Fitting a nanobody to a helical face of a chemotaxis kinase

The surface covered here belongs to a chemotaxis protein histidine kinase from Paracoccaceae, possibly a single domain of it. It is built from helices, with hydrophobic side chains lying among many acidic ones.

Target sequence: MMDWDRIEELRSEVGQEDFLEVVELFLAEVDEVVERLTANANPENYEAEFHFLKGSALNLGLAEFARACSEAEKLAASGKAETICVADPILIYADSKSALLGFLETGAAA

Starting nanobody: QVQLVESGGGLVQAGGSLRLSCAASERIPDTNPMGWFRQAPGKEREFVAAIALFGKRTDYADSVKGRFTISRDNNKNTISLQMNSLKPEDTAVYYCAASRRVFYGTKPEDYDHWGQGTQVTVSS

Structure prediction before any mutation:
């Protein structure tokens, strides 16, 4: 689930000319963390990593991804990091990113 | 190495105002957060305010909303914190911070560069 109102709010906040750059910078930072979670997950880092992912997701309007990251962050903070299945937020991110990239392609053409 | 230098601290009576400034020795990208934290004696360093996304995104700790205003000047290497309606509980060392990432966080661990701090003392 995407928060398209938030995405349009971000566009309005930074302006059309800067919007693409801002979104791409956020995505590059999120991609790096998601790739690390995919390839070399370390539960000791989950609280910090999911805190970061949650904040970035909220800024980009990735509402379902933000919810999944918030839930994972809470589990890690309560000492239950080993119970977190990172595959779930990773799949949610992939779907959310695809939707956002589709939006960007339409917006860039306009 | 980015160096951050704070200025503008001092002693002020309750209800008064101060303006803090922070200058960076190198350009911090306008997209990346710069902000202020503070630390009172016996307490942990806490978030005060941040500005990011070309100056278009600002956030404040609840305790300072409506009283403090963060801004970034035309040179974009300097941020300021206008502090109005100061209270004794605002007494602290104020630290400037900057991030190498666009990620917008409120924890000290989210920031990469720190100033040495400037003392603000608010008397009754």

The structures and the changes in binding all come from computation, not measurement. Numbering runs sequentially along each chain, without an antibody scheme. Each mutant is made from and compared with the template, the best design so far. Substitutions are always in the binder, and the residues they contact are the target's.

Problem: Thr31 in CDR1 rests on target Leu25, and Arg101 in CDR3 on Glu29 and Phe52. Is p.Thr31Ser with p.Arg101Thr predicted to bind more strongly, more weakly or the same?

Solution: More weakly, in the prediction, with no reliable pose. Both side chains shrink, possibly giving up packing.

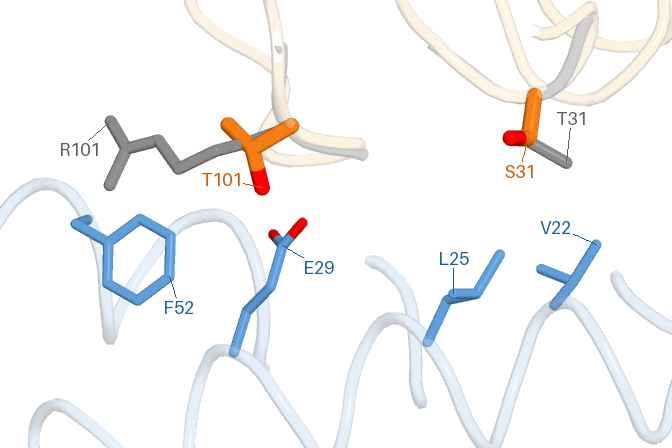
p.Thr31Ser and p.Arg101Thr are overlaid on the template's pose near Leu25, Glu29 and Phe52, with old side chains gray, new ones orange and target residues blue. The close-ups each come from a single predicted structure, whose polar contacts are dashed; the description keeps to bonds found in a majority of the models.

Problem: In CDR2, Leu53 touches target Val14, Val22 and Phe26, while Lys56 touches Glu13 and Val14. Would you tag p.Leu53Asp with p.Lys56Leu better, worse or tied?

Solution: Far worse, as modelled, and its placement is uncertain. Burying aspartate among hydrophobic residues is probably costly.

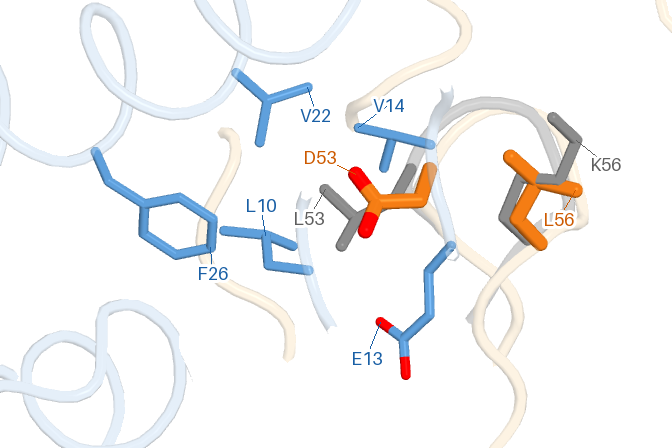
p.Leu53Asp and p.Lys56Leu are overlaid on the template's pose near Val14, Val22 and Phe26.

Problem: Beside Arg101, Val102 contacts target Leu25, Phe26 and Glu29, its backbone hydrogen-bonding to Glu29. How do p.Arg101Glu and p.Val102Phe affect the predicted favourability of binding?

Solution: It falls sharply in the model, leaving no dependable pose. Glutamate may repel Glu29, and phenylalanine may be too bulky.

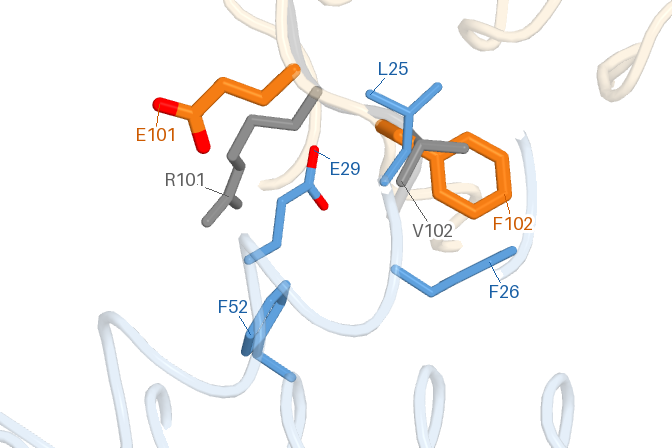
p.Arg101Glu and p.Val102Phe are overlaid on the template's pose near Leu25, Phe26 and Glu29.

Problem: Leu53 occupies its hydrophobic patch; Phe103 lies against target Phe52 and Gly55, with a backbone hydrogen bond to Glu29. Do p.Leu53Ile and p.Phe103Pro strengthen, weaken or preserve predicted binding?

Solution: Predicted binding weakens greatly, without a settled pose. Proline cannot donate a backbone hydrogen bond, though isoleucine's branching could also matter.

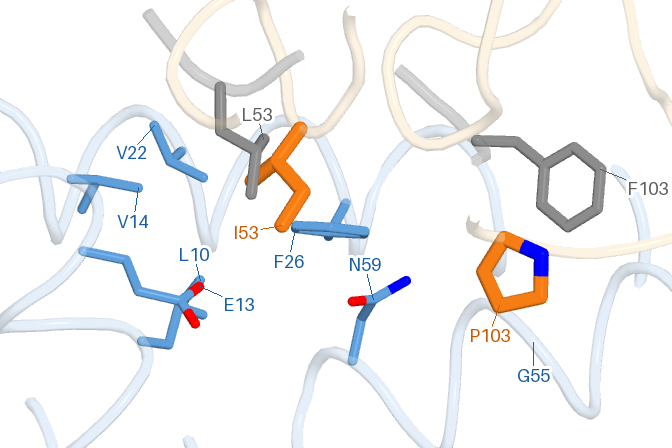
p.Leu53Ile and p.Phe103Pro are shown with target Val14, Val22, Phe26 and Gly55.

Problem: Arg57 in CDR2 sits near the like-charged target Arg6, and Val102 covers Leu25 and Phe26. Is p.Arg57Glu with p.Val102Gly better, worse or tied?

Solution: Far worse by prediction, with no trustworthy pose. Any relief of repulsion may be outweighed by losing valine's packing.

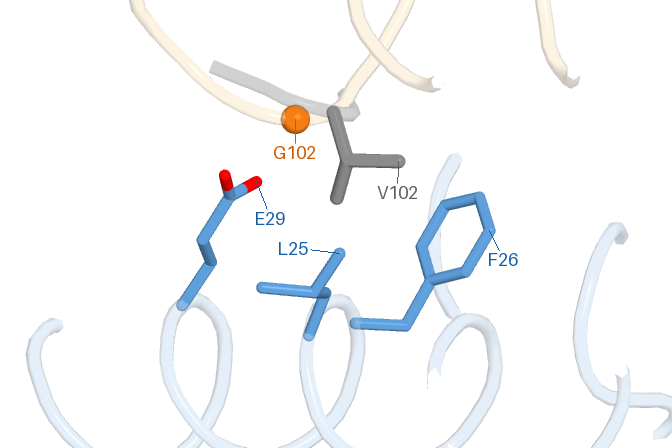
p.Val102Gly is overlaid on the template's pose near Leu25, Phe26 and Glu29.

Problem: Phe54 in CDR2 touches target Asp18 and Val22, while Val102 meets Leu25, Phe26 and Glu29. What happens to computed favourability with p.Phe54His and p.Val102Ile?

Solution: It rises in the model, and this mutant becomes the template. His54 keeps Asp18, leaves Val22 and hydrogen-bonds to Glu21; Ile102 adds Val22 to valine's contacts. Binder Lys56 trades Glu13 for a salt bridge with Asp18, and Leu53 leaves Phe26. A polar ring by the acids and fuller hydrophobic packing could both help.

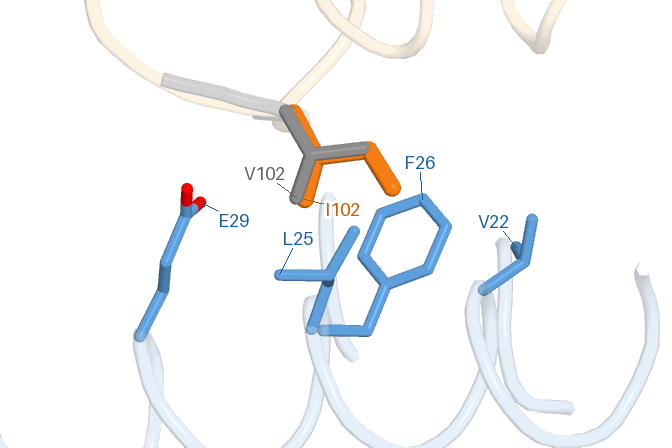
p.Val102Ile is shown with target Val22, Leu25, Phe26 and Glu29.

Problem: Asn32 in CDR1 has no steady contact, and Lys107 in CDR3 leans on target His51. Do p.Asn32His and p.Lys107Arg give a stronger, weaker or unchanged binder in the model?

Solution: A stronger predicted binder, so both substitutions carry forward. His32 hydrogen-bonds to Glu29 and Arg107 to His51, perhaps through their longer reach. Binder Arg57 gains a salt bridge with Glu13, while Ile102 loses Val22 and Arg101 shifts from Glu29 toward target Arg36.

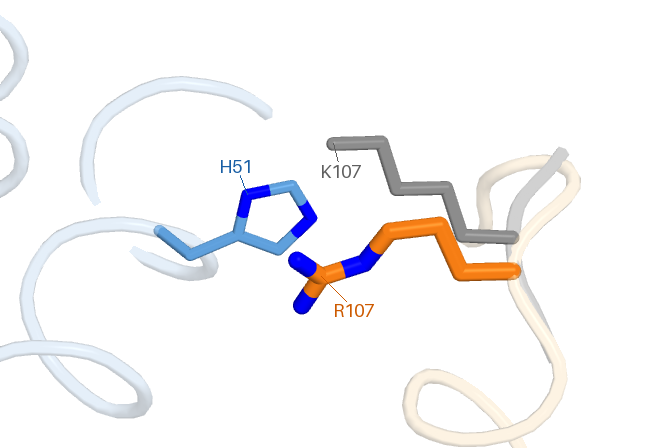
p.Lys107Arg is shown with target His51.

Problem: Ala52 in CDR2 makes no lasting contact, while Phe103 covers target Phe52 and Gly55. Which tag fits p.Ala52Ser with p.Phe103Leu: better, worse or tie?

Solution: Far worse, as computed, with no credible pose. Serine might disturb its own loop, but the contacts do not reveal the cause.

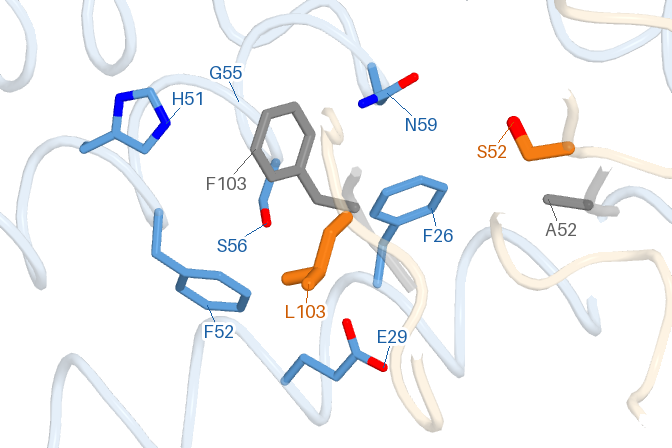
p.Ala52Ser and p.Phe103Leu are shown with target Phe26, Phe52 and Gly55.

Problem: Lys56 touches target Val14, hydrogen-bonds to its backbone and pairs with Asp18; Tyr104 in CDR3 has no steady partner. How do p.Lys56Arg and p.Tyr104Gln affect modelled favourability?

Solution: It is essentially unaffected in the model, so the template stays. Arg56 keeps Val14 and pairs with Glu17 instead, apparently an even trade. Gln104 finds no partner either.

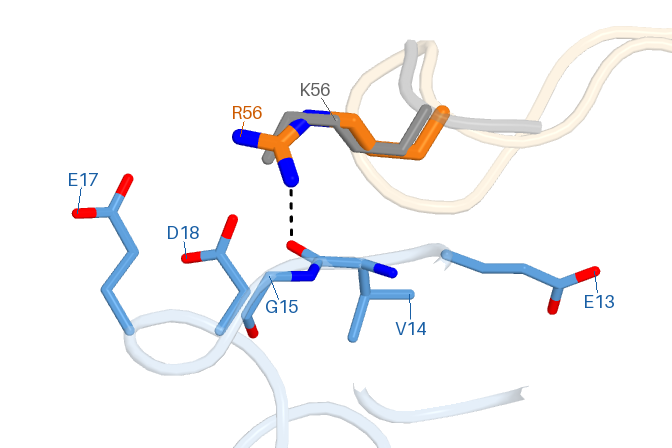
p.Lys56Arg is shown with target Val14, Glu17 and Asp18.

Problem: Phe103 meets target Phe52 and Gly55, and Arg107 holds His51. Should p.Phe103Asn with p.Arg107Gly bind more strongly, more weakly or the same?

Solution: Weaker binding is predicted. Asn103 keeps Phe52 and hydrogen-bonds to the Ser56 backbone, but loses Gly55. Gly107 releases His51, and binder Arg101 loses a salt bridge with Glu49. The new bond seems insufficient compensation.

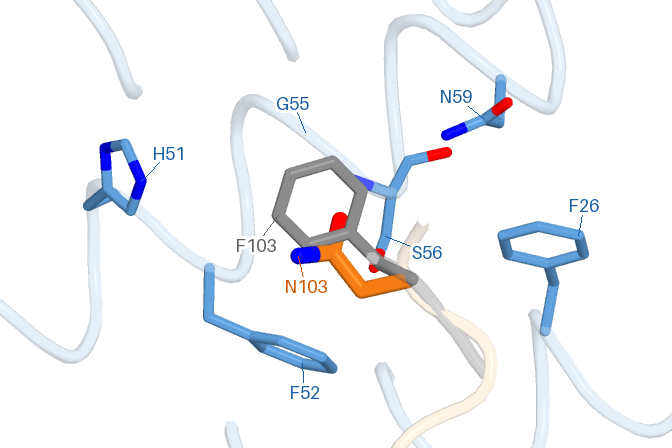
p.Phe103Asn is shown with target Phe52, Gly55 and Ser56.

Problem: Arg101 pairs with target Glu49 and touches Phe52, near Arg36; Asp110 in CDR3 hydrogen-bonds to His51. Is p.Arg101His with p.Asp110Ile better, worse or tied?

Solution: The prediction is far worse, with no convincing pose. Both polar links are probably forfeited.

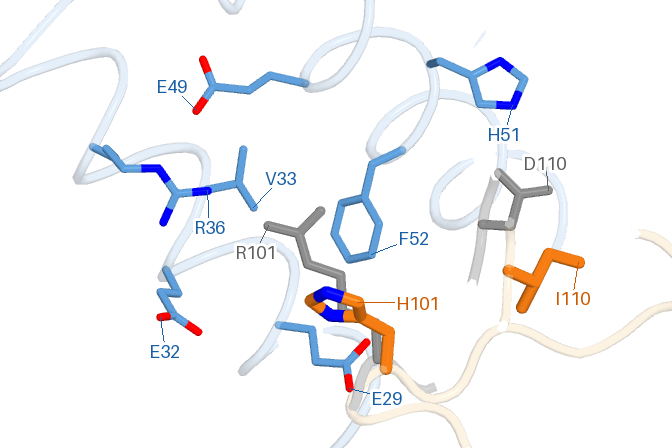
p.Arg101His and p.Asp110Ile are shown with target Glu49, His51 and Phe52.

Problem: His32 hydrogen-bonds to target Glu29, and His54 to Glu21. Where do p.His32Tyr and p.His54Phe take computed favourability?

Solution: Steeply down, in the prediction. Tyr32 only grazes Glu29, Phe54 lies against Asp18, Glu21 and Val22 without a hydrogen bond, and binder Arg101 loses Glu49. This suggests that packing alone serves these acids poorly.

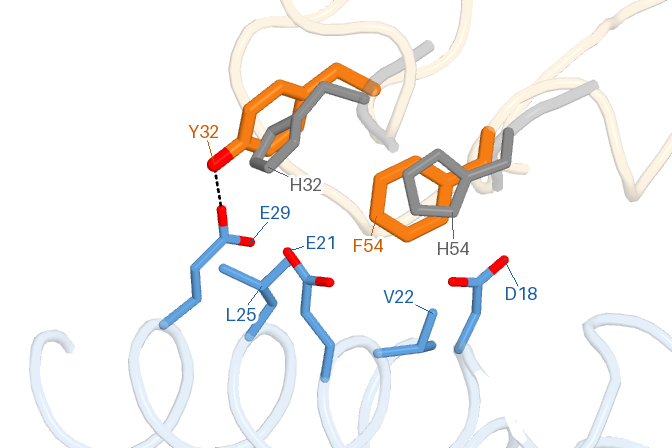
p.His32Tyr and p.His54Phe are shown with target Asp18, Glu21, Val22 and Glu29.

Problem: Arg57, though near target Arg6, pairs with Glu13 and hydrogen-bonds to Asn59; Arg107 holds His51. Is p.Arg57His with p.Arg107Thr a stronger, weaker or equal binder in the model?

Solution: A much weaker one, as predicted. His57 hydrogen-bonds to Glu13 but loses the salt bridge and Asn59. Thr107 misses His51, and binder Arg101 loses Glu49. Arginine's length and charge appear useful.

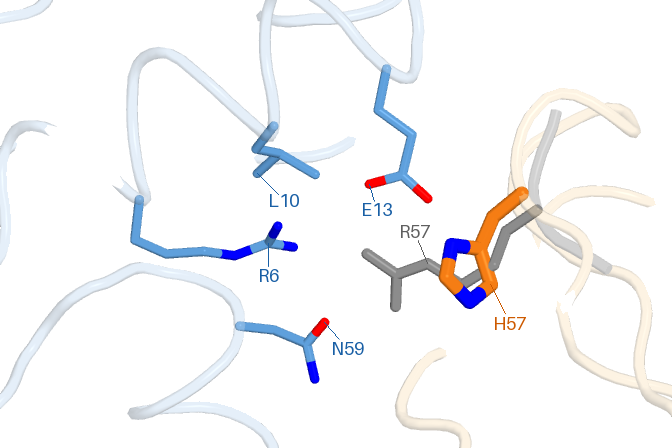
p.Arg57His is shown with target Arg6, Glu13 and Asn59.

Problem: Ile102 contacts target Leu25, Phe26 and Glu29, and Phe103 contacts Phe52 and Gly55. Do p.Ile102Phe and p.Phe103Asp come out better, worse or tied?

Solution: Far worse in the model, which cannot place the mutant reliably. Crowding at 102 and a buried charge at 103 are both plausible causes.

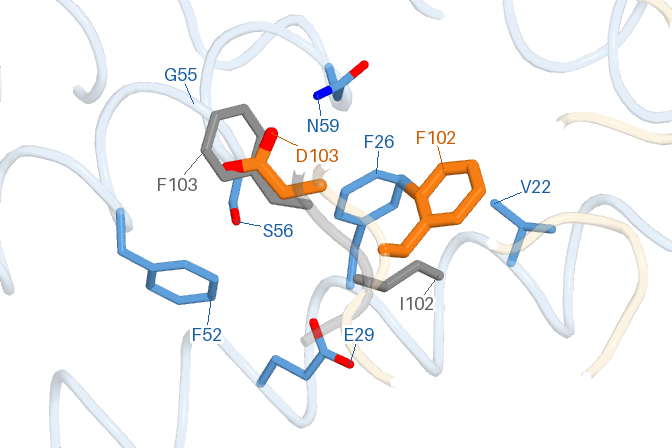
p.Ile102Phe and p.Phe103Asp are shown with target Phe26, Glu29, Phe52 and Gly55.

Problem: Leu53 rests on target Val14 and Val22, while Arg100 in CDR3 just brushes Glu29. How does predicted favourability respond to p.Leu53Pro with p.Arg100Tyr?

Solution: The computed drop is large, and the pose is uncertain. Proline may distort CDR2, although tyrosine could share the blame.

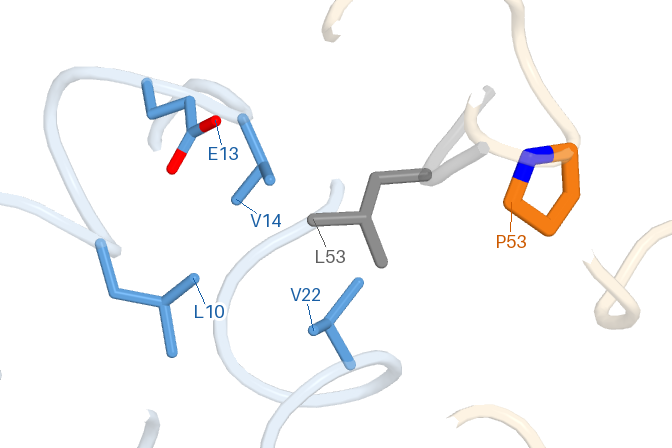
p.Leu53Pro is overlaid on the template's pose near Val14 and Val22.

Problem: Arg101 reaches target Glu49 and Phe52, and Phe103 covers Phe52 and Gly55. Is modelled binding stronger, weaker or unchanged with p.Arg101Thr and p.Phe103Tyr?

Solution: Weaker, as modelled. Tyr103 keeps both contacts and Thr101 keeps Phe52, but the Glu49 salt bridge disappears, as does binder Arg57's with Glu13. Those losses are the likeliest explanation.

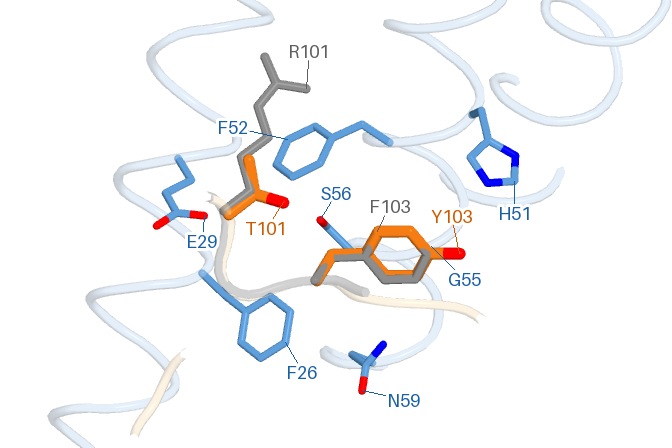
p.Arg101Thr and p.Phe103Tyr are shown with target Glu29, Phe52 and Gly55.

Problem: Phe103 lies on target Phe52 and Gly55, and Tyr104 has no steady contact. Would you tag p.Phe103Leu with p.Tyr104Gln better, worse or tied?

Solution: Better, by prediction, making this the template. Leu103 keeps the same partners and Gln104 has none, so the contacts leave the gain unexplained. Leucine may simply fit more easily, which would point to p.Ala52Ser as the trouble in its earlier pairing.

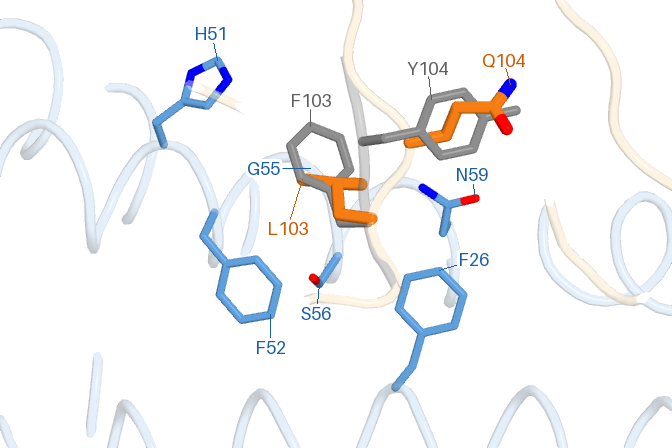
p.Phe103Leu and p.Tyr104Gln are shown with target Phe26, Phe52 and Gly55.

Problem: Arg101 still meets target Glu49 and Phe52, while Asp110 now only skims His51. What do p.Arg101Lys and p.Asp110Pro do to computed favourability?

Solution: It falls greatly in the model, with no secure pose. Lysine preserves the charge, so arginine's shape may matter, or proline may bend CDR3.

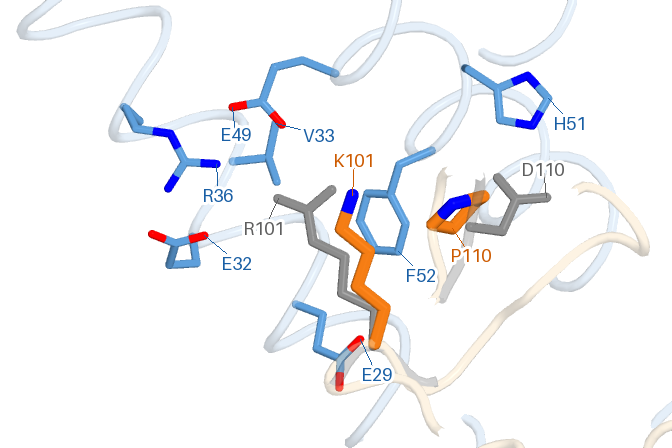
p.Arg101Lys and p.Asp110Pro are overlaid on the template's pose near Glu49, His51 and Phe52.

Problem: Ile102 touches target Leu25, Phe26 and Glu29, and Leu103 touches Phe52 and Gly55. Do p.Ile102Val and p.Leu103Phe strengthen, weaken or preserve predicted binding?

Solution: Predicted binding weakens. Val102 loses Leu25, Phe103 keeps leucine's partners, and binder Asp110 regains its His51 hydrogen bond. Since Gln104 remains, the aliphatic pair seems to matter, though neither member is tested alone.

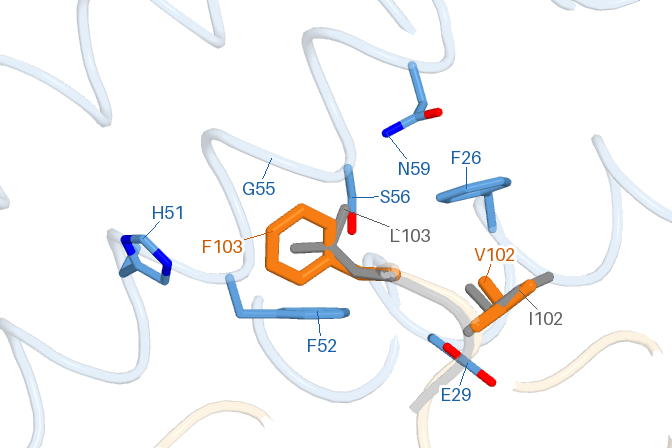
p.Ile102Val and p.Leu103Phe are shown with target Phe26, Glu29, Phe52 and Gly55.

The best design overall carries p.Asn32His, p.Phe54His, p.Val102Ile, p.Phe103Leu, p.Tyr104Gln and p.Lys107Arg. It is predicted to bind far better than the start, with a confidently modelled interface.

Final nanobody: QVQLVESGGGLVQAGGSLRLSCAASERIPDTHPMGWFRQAPGKEREFVAAIALHGKRTDYADSVKGRFTISRDNNKNTISLQMNSLKPEDTAVYYCAASRRILQGTRPEDYDHWGQGTQVTVSS

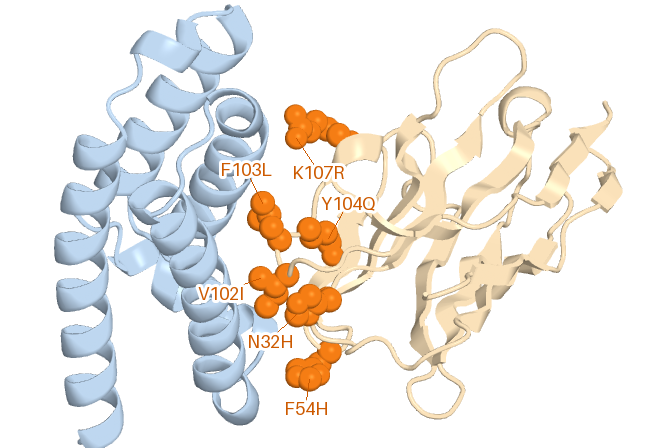
The final complex has the target pale blue, the binder pale orange and the side chains differing from the start as orange spheres.

The predictions favour an aliphatic centre: binder Leu53 on target Val14 and Val22, Ile102 on Leu25 and Phe26 with its backbone bonded to Glu29, and Leu103 on Phe52 and Gly55. Around it they favour hydrogen bonds from binder His32, His54 and Arg107 to target Glu29, Glu21 and His51, respectively. Long, positive side chains at binder positions 56, 57 and 101 supply salt bridges to target Asp18, Glu13 and Glu49.

The predictions disfavour acids in the hydrophobic centre, glycine or phenylalanine at 102, prolines in the contact loops and shortening the interface arginines. Because substitutions come in pairs, each single-position preference remains an inference.